# A minibinder against immunity protein Imm1

The target is the immunity protein Imm1 from Actinokineospora, or possibly one domain of it. Its binding site is a stretch of strands and neighboring loops, where aromatic side chains lie among charged ones.

Target sequence: MISVKAYYGREPQILRTHDDVVSFLESVRVDSESLGYPIMTLWYVNGDEHTPEFGVGVNSDLGALSYSGRLYPGIWFSSGDVDVRGDDVLSYDYQGSEMPVPVRGEIPYADVLDAAVEFFRLDGDRPMSVRWQKLVR

The starting design is a helical minibinder of 74 residues: MVTEEEAIEALRNFVKKLKAQGFDLDSIANFKRKVYRKPGNGDEEAELIQYLFENYSSGEILDIIEEIEEELEE

The two are predicted to dock like this:
């Protein structure tokens, strides 16, 4: 069983169980709603930042995922259903900074949560329960 | 058009600046926070470094940062 170091707020948090994932993301969701902006967190397996980086973002009843690992060159985002907004980008708050996230990358929060649990089950490999798109400029 | 060579040189210069300011570069998560602070705002170095995020894994970028730090100590 792996553990995950999640960067959010002043101190990173250690997630070890399904319940830890659920509680953490619900607290991020509450904070996002209270503060009025989407929030991104960055996750690393066993605190090893040479492992793939998994971004888990929350935006009320939506969210977004990112993945950056050796087996998937570049940075990949979750891919939601076709959106009439085109190629627009949203700013998710990452520790007080602006991480750009494609609007087309937003998916239901329930899917974000399921994928985060899957990340643990796959020992940090990229979740397969969502579709992925490569960010290209 | 951004080239890999330009992006790596921008990364080198940015690392030098952060080290001169006393920032600890042990964490790619913290490094990204510094880069994202200026996304798309006309900061050429930050824009060039974001090219690396689009083309390399985070671990590879951290490896490159570590190599740059080693060079600066020589």
């Amino acid at each position: 069983m792996i553990s995950v170091k999640a960067y959010y707020g002043r101190e990173p948090q250690i997630l070890r169980t399904h319940d830890d994932v659920v509680s953490f993301l619900e607290s991020v969701r509450v904070d996002s709603e209270s503060l009025g902006y989407p929030i991104m967190t960055l996750w690393y397996v066993n605190g090893d930042e040479h492992t793939p980086e998994f971004g888990v973002g929350v935006n009320s009843d939506l969210g977004a995922l990112s993945y950056s690992g050796r087996l998937y060159p570049g940075i990949w985002f979750s891919s939601g259903d076709v959106d009439v907004r085109g190629d627009d980008v949203l700013s998710y708050d990452y520790q007080g900074s602006e991480m750009p996230v494609p609007v087309r990358g937003e998916i239901p929060y329930a899917d974000v949560l399921d994928a985060a649990v899957e990340f643990f089950r796959l020992d940090g490999d990229r979740p397969m329960s969502v579709r992925w798109q490569k960010l290209v400029r | 058009m951004v080239t890999e060579e330009e992006a790596i040189e921008a990364l080198r210069n940015f690392v030098k600046k952060l080290k001169a300011q006393g920032f600890d570069l042990d964490s790619i998560a913290n490094f990204k926070r510094k880069v994202y602070r200026k996304p798309g705002n006309g900061d050429e170095e930050a824009e060039l470094i974001q090219y690396l995020f689009e083309n390399y894994s985070s671990g590879e970028i951290l490896d490159i940062i570590e190599e740059i730090e080693e060079e600066l100590e020589e």

All structures and binding outcomes here are predictions from a modeled interface, not measurements.

In the starting model, binder helix 2 lies against target Tyr7, Tyr44 and the stretch from Tyr94 to Pro100. Helix 3 reaches target Leu135 and Arg137, while helix 4 meets target Glu49, His50 and Glu53. Each mutant is made from, and compared with, the best design so far.

## The approaches to helices 2 and 4

Ser57Glu is expected to give a much weaker binder. Binder Ser57, in the loop before helix 4, rests against target Gly69, and the mutant cannot be placed reliably. A long, charged side chain may not fit so close to the target's backbone.

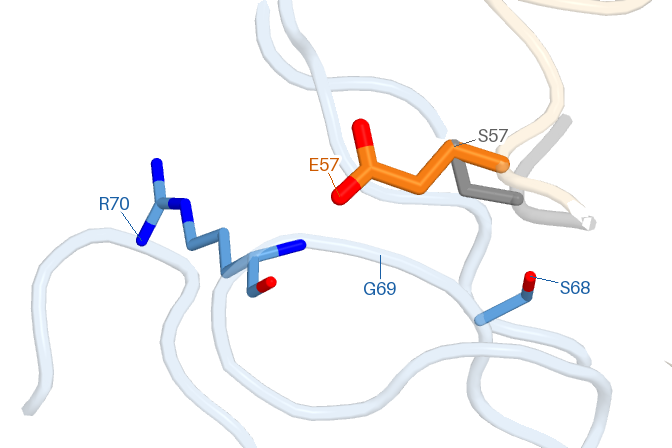
Ser57Glu, with the old side chain gray, the new one orange, and target Ser68, Gly69 and Arg70 blue. Dashes in these pictures mark polar contacts in a single prediction; the text goes by what most predictions agree on, which may be fewer bonds.

With Ser27Asn, predicted binding is reduced. The serine, just before helix 2, hydrogen-bonds to target Glu49, whereas the mutant's position is uncertain. Asparagine can also donate a hydrogen bond, but its extra length may spoil the geometry.

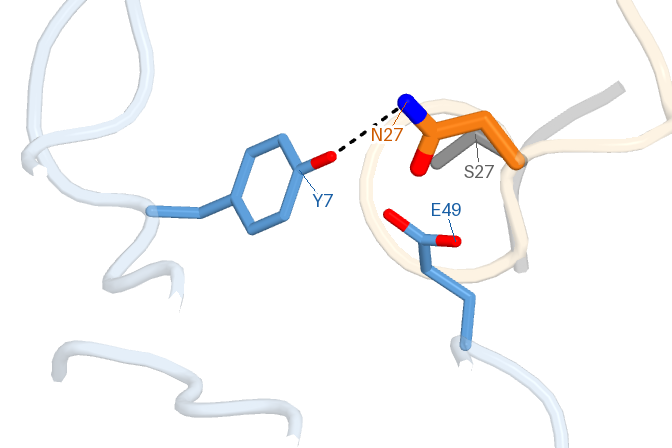
Ser27Asn beside target Tyr7 and Glu49.

The combination of Phe53Leu, Glu54Trp and Ser58Lys is computed to be strongly unfavorable. In helix 3, binder Phe53 grazes target Gly74 and Ile75, and binder Glu54 touches target Leu135 and forms a salt bridge with Arg137. Binder Ser58, in helix 4, hydrogen-bonds to target Glu53 and Ser68. The mutant yields no dependable complex, and the blame cannot be divided.

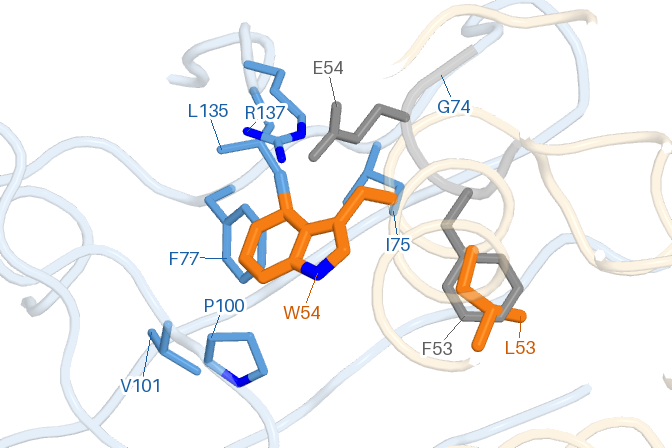
Glu54Trp and Phe53Leu near target Gly74, Ile75, Leu135 and Arg137.

## Helix 2 along the target's strands

Arg33Lys leaves predicted binding essentially unchanged and is not kept. Lysine preserves arginine's packing against target Gln95 and the backbone hydrogen bond to Ser97, but loses contact with Tyr94. Either long, positive side chain seems to serve.

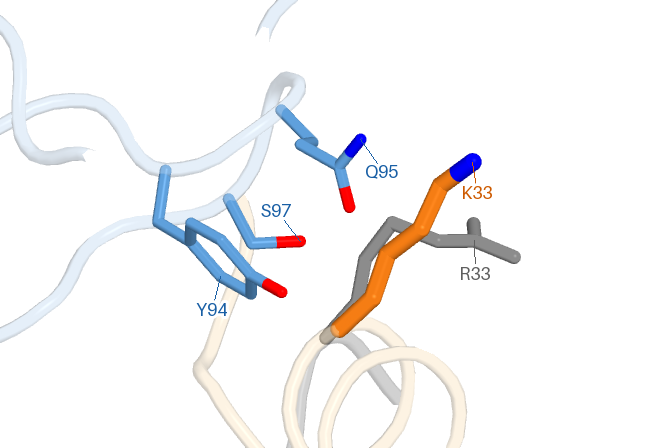
Arg33Lys with target Tyr94, Gln95 and Ser97.

Tyr36Val underperforms badly in silico. The tyrosine lies across target Glu98, Met99 and Pro100, and with valine the binder finds no convincing position. A short, branched side chain probably cannot cover the surface that the ring does.

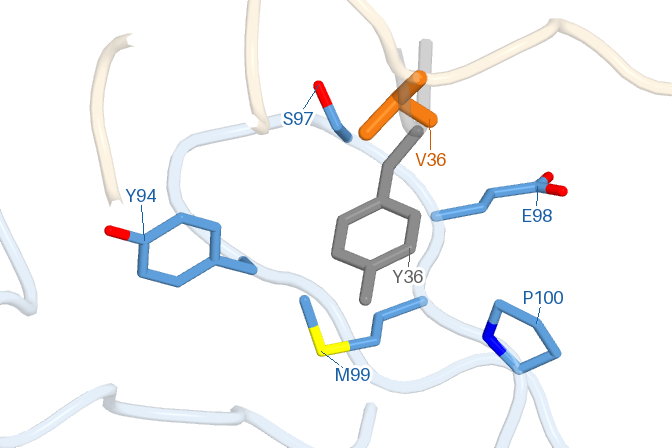
Tyr36Val opposite target Glu98, Met99 and Pro100.

## The binder's tail and helix 3

Glu74Gln improves predicted binding and is carried forward. Neither side chain, at the binder's very end, makes lasting contact with the target. Elsewhere, a hydrogen bond appears between the backbones of binder Phe53 and target Ile75. The mutation removes a negative charge, but its own contacts do not explain the gain.

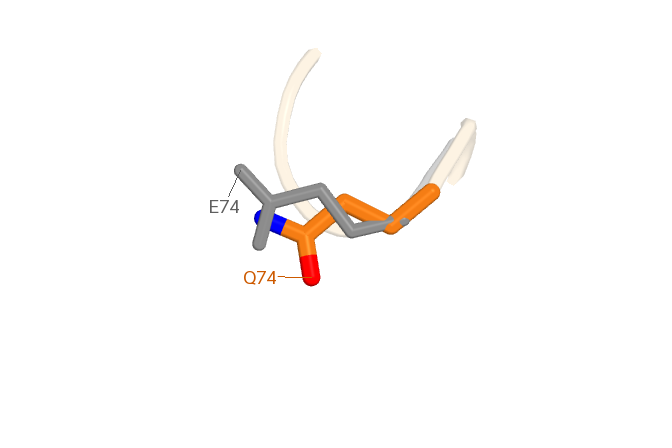
Glu74Gln, with no target residue near enough to draw.

Glu54Tyr is computed to be favorable and joins the best design so far. Glutamate's salt bridge with target Arg137 gives way to tyrosine packing against Ile75, Leu135, Val136 and Arg137. Binder Tyr51 also reaches target Arg137, and the backbones of binder Tyr56 and target Gly74 pair up, although binder Ser58 loses a hydrogen bond to target Ser68. In this background, broader packing seems to more than repay the lost charge pair.

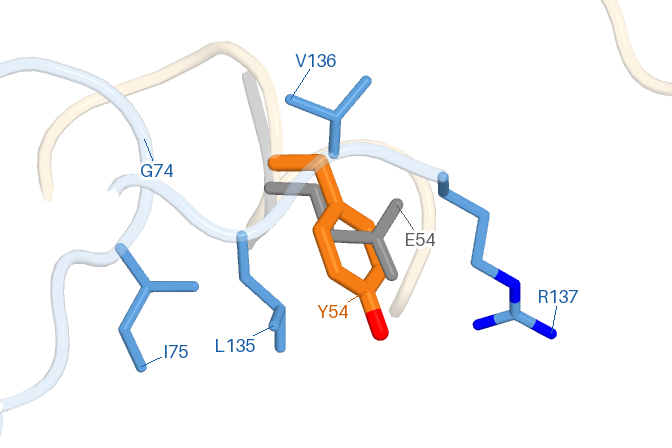
Glu54Tyr among target Ile75, Leu135, Val136 and Arg137.

## Helices 3 and 4 against the target's loops

Leu62Val, in helix 4, is expected to hurt. Both side chains touch target Glu49 and His50, but in the mutant, binder Ser27 and Ala29 lose their hydrogen bonds to Glu49. Leucine's reach may help hold that glutamate against the start of helix 2.

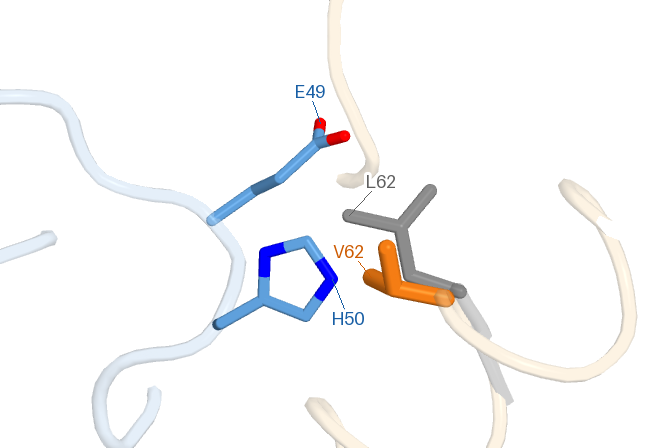
Leu62Val next to target Glu49 and His50.

Phe53Tyr sharply reduces predicted binding. Binder Phe53 shares a backbone hydrogen bond with target Ile75, while the mutant has no trustworthy placement. Tyrosine adds only a hydroxyl, which may be awkward to accommodate, but the contacts do not explain so large a drop.

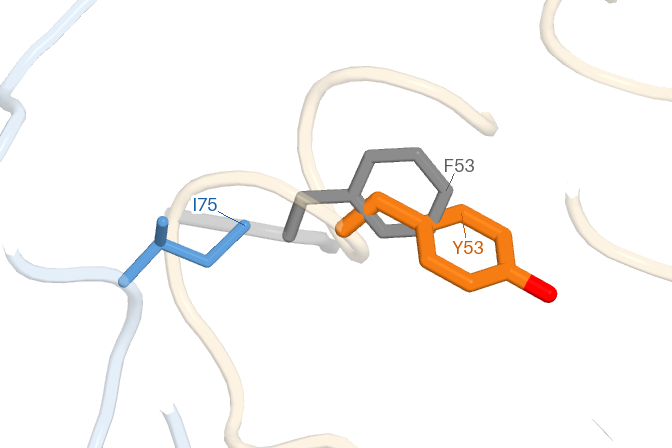
Phe53Tyr beside target Ile75.

The Glu60Arg mutant is expected to be a far weaker binder. Binder Glu60, in helix 4, forms a salt bridge with target Arg70, and after the charge reversal the model settles on no clear complex. Repulsion between the arginines is a likely cause.

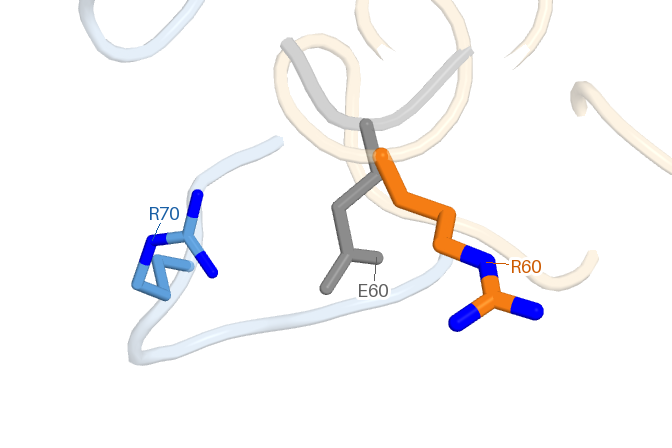
Glu60Arg near target Arg70, with the mutant laid onto the earlier design's pose.

## The margins of the interface

Together, Lys34Glu, Gln50Lys and Ile61Val outperform the best design so far in silico, and all three are kept. They sit in helices 2, 3 and 4, respectively, and none touches the target consistently before or after. Binder Tyr51 leaves target Arg137, binder Tyr54 leaves target Val136, and binder Phe53 loses its backbone bond to target Ile75. The contacts therefore do not explain the gain, and no single mutation can be credited.

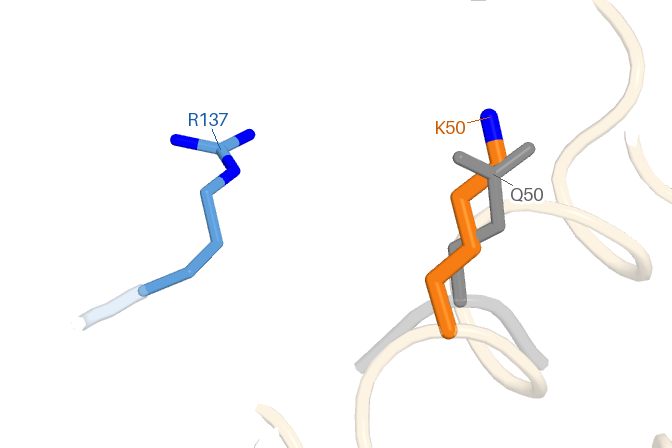
Gln50Lys with target Arg137.

Asn30Glu is computed to be about neutral, so asparagine stays. It brushes target Tyr7, Tyr94 and Gln95 from helix 2, and glutamate brushes just the tyrosines. Such light contact probably contributes little either way.

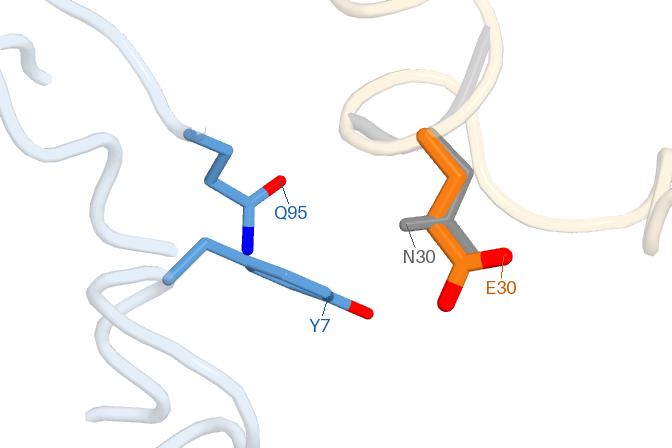
Asn30Glu near target Tyr7 and Gln95.

## Around target Glu49 and Ile75

Predicted binding is reduced by Leu62Ala. Alanine still touches target Glu49 but no longer His50, and binder Ser27 and Ala29 again lose their hydrogen bonds to Glu49. Binder Glu66 also comes near that like-charged residue, while binder Glu47 gains a salt bridge with target Arg137. Valine and alanine disturb the same bonds, which suggests that leucine's size supports them.

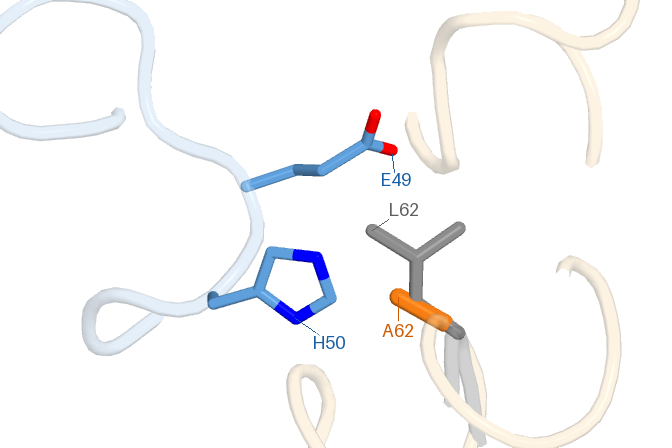
Leu62Ala next to target Glu49 and His50.

A mutant carrying Asn30Ser, Tyr54Thr and Asn55Ser is expected to be a much weaker binder. Position 30 loses its faint contacts, position 54 trades target Ile75, Leu135 and Arg137 for Pro100, and position 55 skims target Ile75 and Arg137 instead of Pro73 and Gly74. Binder Ser27 loses its hydrogen bonds to target Tyr7 and Glu49, and binder Ile28 its backbone bond to Glu49. Changes this widespread suggest that the whole binder shifts, though no one mutation can be singled out.

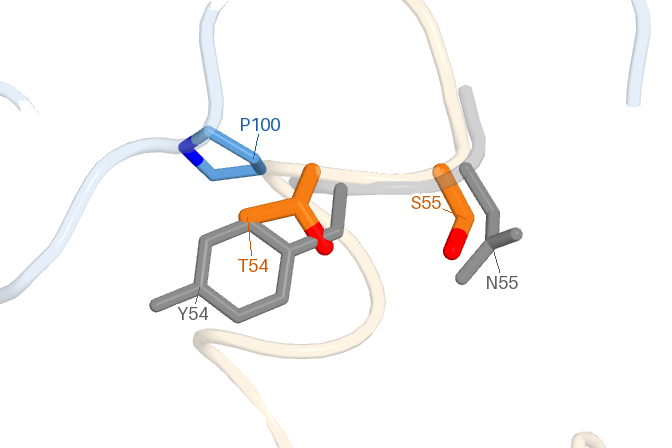
Tyr54Thr and Asn55Ser with target Pro100, the old binder laid onto the new pose.

Combining Ser27Tyr, Ser58Asn and Leu62Lys is computed to be unfavorable. Binder Tyr27 leans on target Tyr7 without serine's hydrogen bonds. Binder Asn58 retains contact with target Glu53 and Ser68, adding Pro52 and a hydrogen bond to the Thr51 backbone. Binder Lys62 bonds to the backbone of target Glu49 in place of leucine's packing, and binder Lys32 reaches target Leu42. However, binder Ile28 and Ala29 let go of target Glu49, a loss that plausibly outweighs the new contacts.

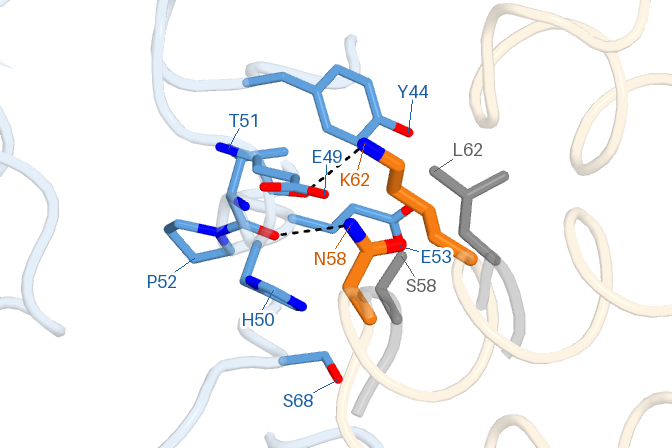
Ser58Asn and Leu62Lys with target Glu49, His50, Thr51, Pro52, Glu53 and Ser68.

Ser27His, Arg33Leu and Phe53Val together greatly reduce predicted binding. Beforehand, binder Ser27 hydrogen-bonds to target Tyr7 and Glu49, binder Arg33 bonds to target Gln95 and Ser97, and binder Phe53 lightly meets target Gly74 and Ile75. Afterward, no reliable arrangement emerges. Lost polar contacts may contribute, but the mutations' effects cannot be separated.

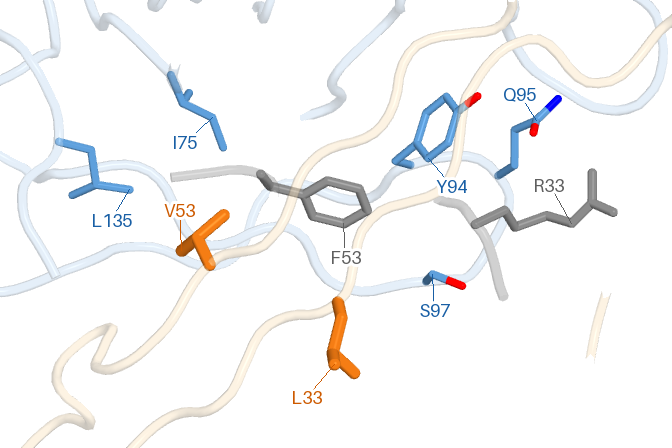
Arg33Leu and Phe53Val near target Ile75, Tyr94, Gln95 and Ser97, with the mutant laid onto the earlier design's pose.

Phe53Tyr, now made in the updated background, underperforms in silico. Tyrosine presses against target Ile75, which phenylalanine only grazes, while binder Ser27 loses its hydrogen bond to target Tyr7. The penalty is smaller than before, but closer local packing does not make a better predicted interface.

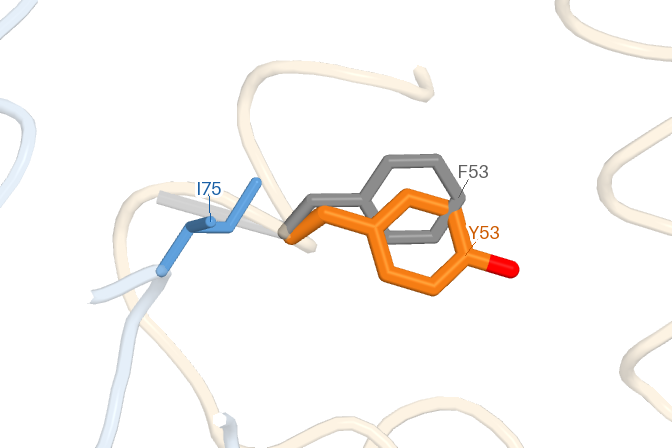
Phe53Tyr with target Ile75.

With the reversal Tyr54Glu, predicted binding is about the same, and tyrosine stays. Glutamate gives up target Ile75, keeps Leu135 and Arg137, and restores the salt bridge to the latter. Binder Ser57 also gains contact with target Arg70. Charge pairing and aromatic packing seem comparable here, so tyrosine's earlier advantage may depend on the surrounding sequence.

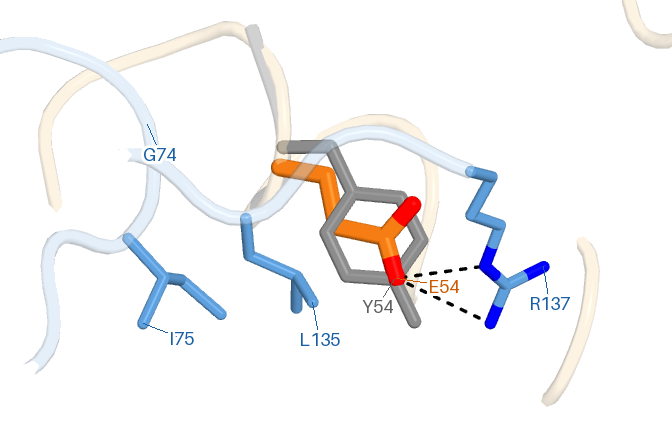
Tyr54Glu among target Gly74, Ile75, Leu135 and Arg137.

## The whole interface

The best design overall carries Lys34Glu, Gln50Lys, Glu54Tyr, Ile61Val and Glu74Gln. It is expected to be a much stronger binder than the starting design, and its interface is modeled with confidence.

Final sequence: MVTEEEAIEALRNFVKKLKAQGFDLDSIANFKREVYRKPGNGDEEAELIKYLFYNYSSGEVLDIIEEIEEELEQ

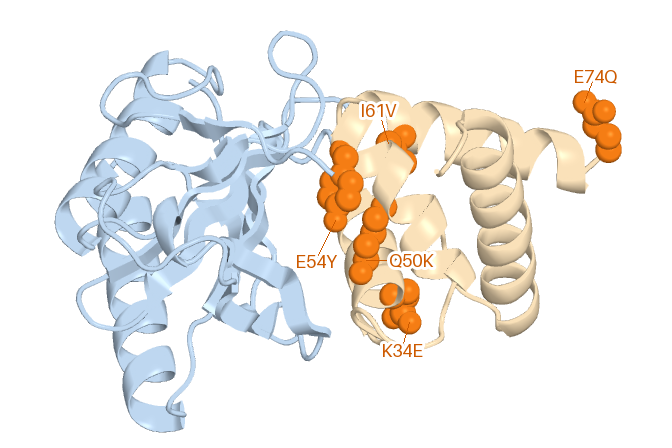
The final complex, with the target pale blue, the binder pale orange, and side chains that differ from the start as orange spheres.

The predictions favor a binder that holds target Glu49 at the start of helix 2, where free backbone NH groups suit a carboxylate. Binder Ser27 and the backbones of Ile28 and Ala29 supply the hydrogen bonds, apparently supported by a full-sized leucine at position 62. Farther along helix 2, the favored design pairs Lys32 with target Glu53, has a long, positive side chain at 33, and lays the ring of Tyr36 over target Glu98 to Pro100.

Elsewhere on the binder, the predictions favor phenylalanine over tyrosine at 53, a small serine at 57, and an acidic residue at 60 facing target Arg70. Position 54 can meet target Leu135 and Arg137 with either tyrosine or glutamate. Positions outside the interface also deserve attention, since most of the retained mutations lie there. The changes to avoid, by these predictions, are shrinking binder residue 36 or 62, enlarging 27 or 57, reversing the charge at 60, and gaining new contacts at the cost of the hydrogen bonds to target Glu49.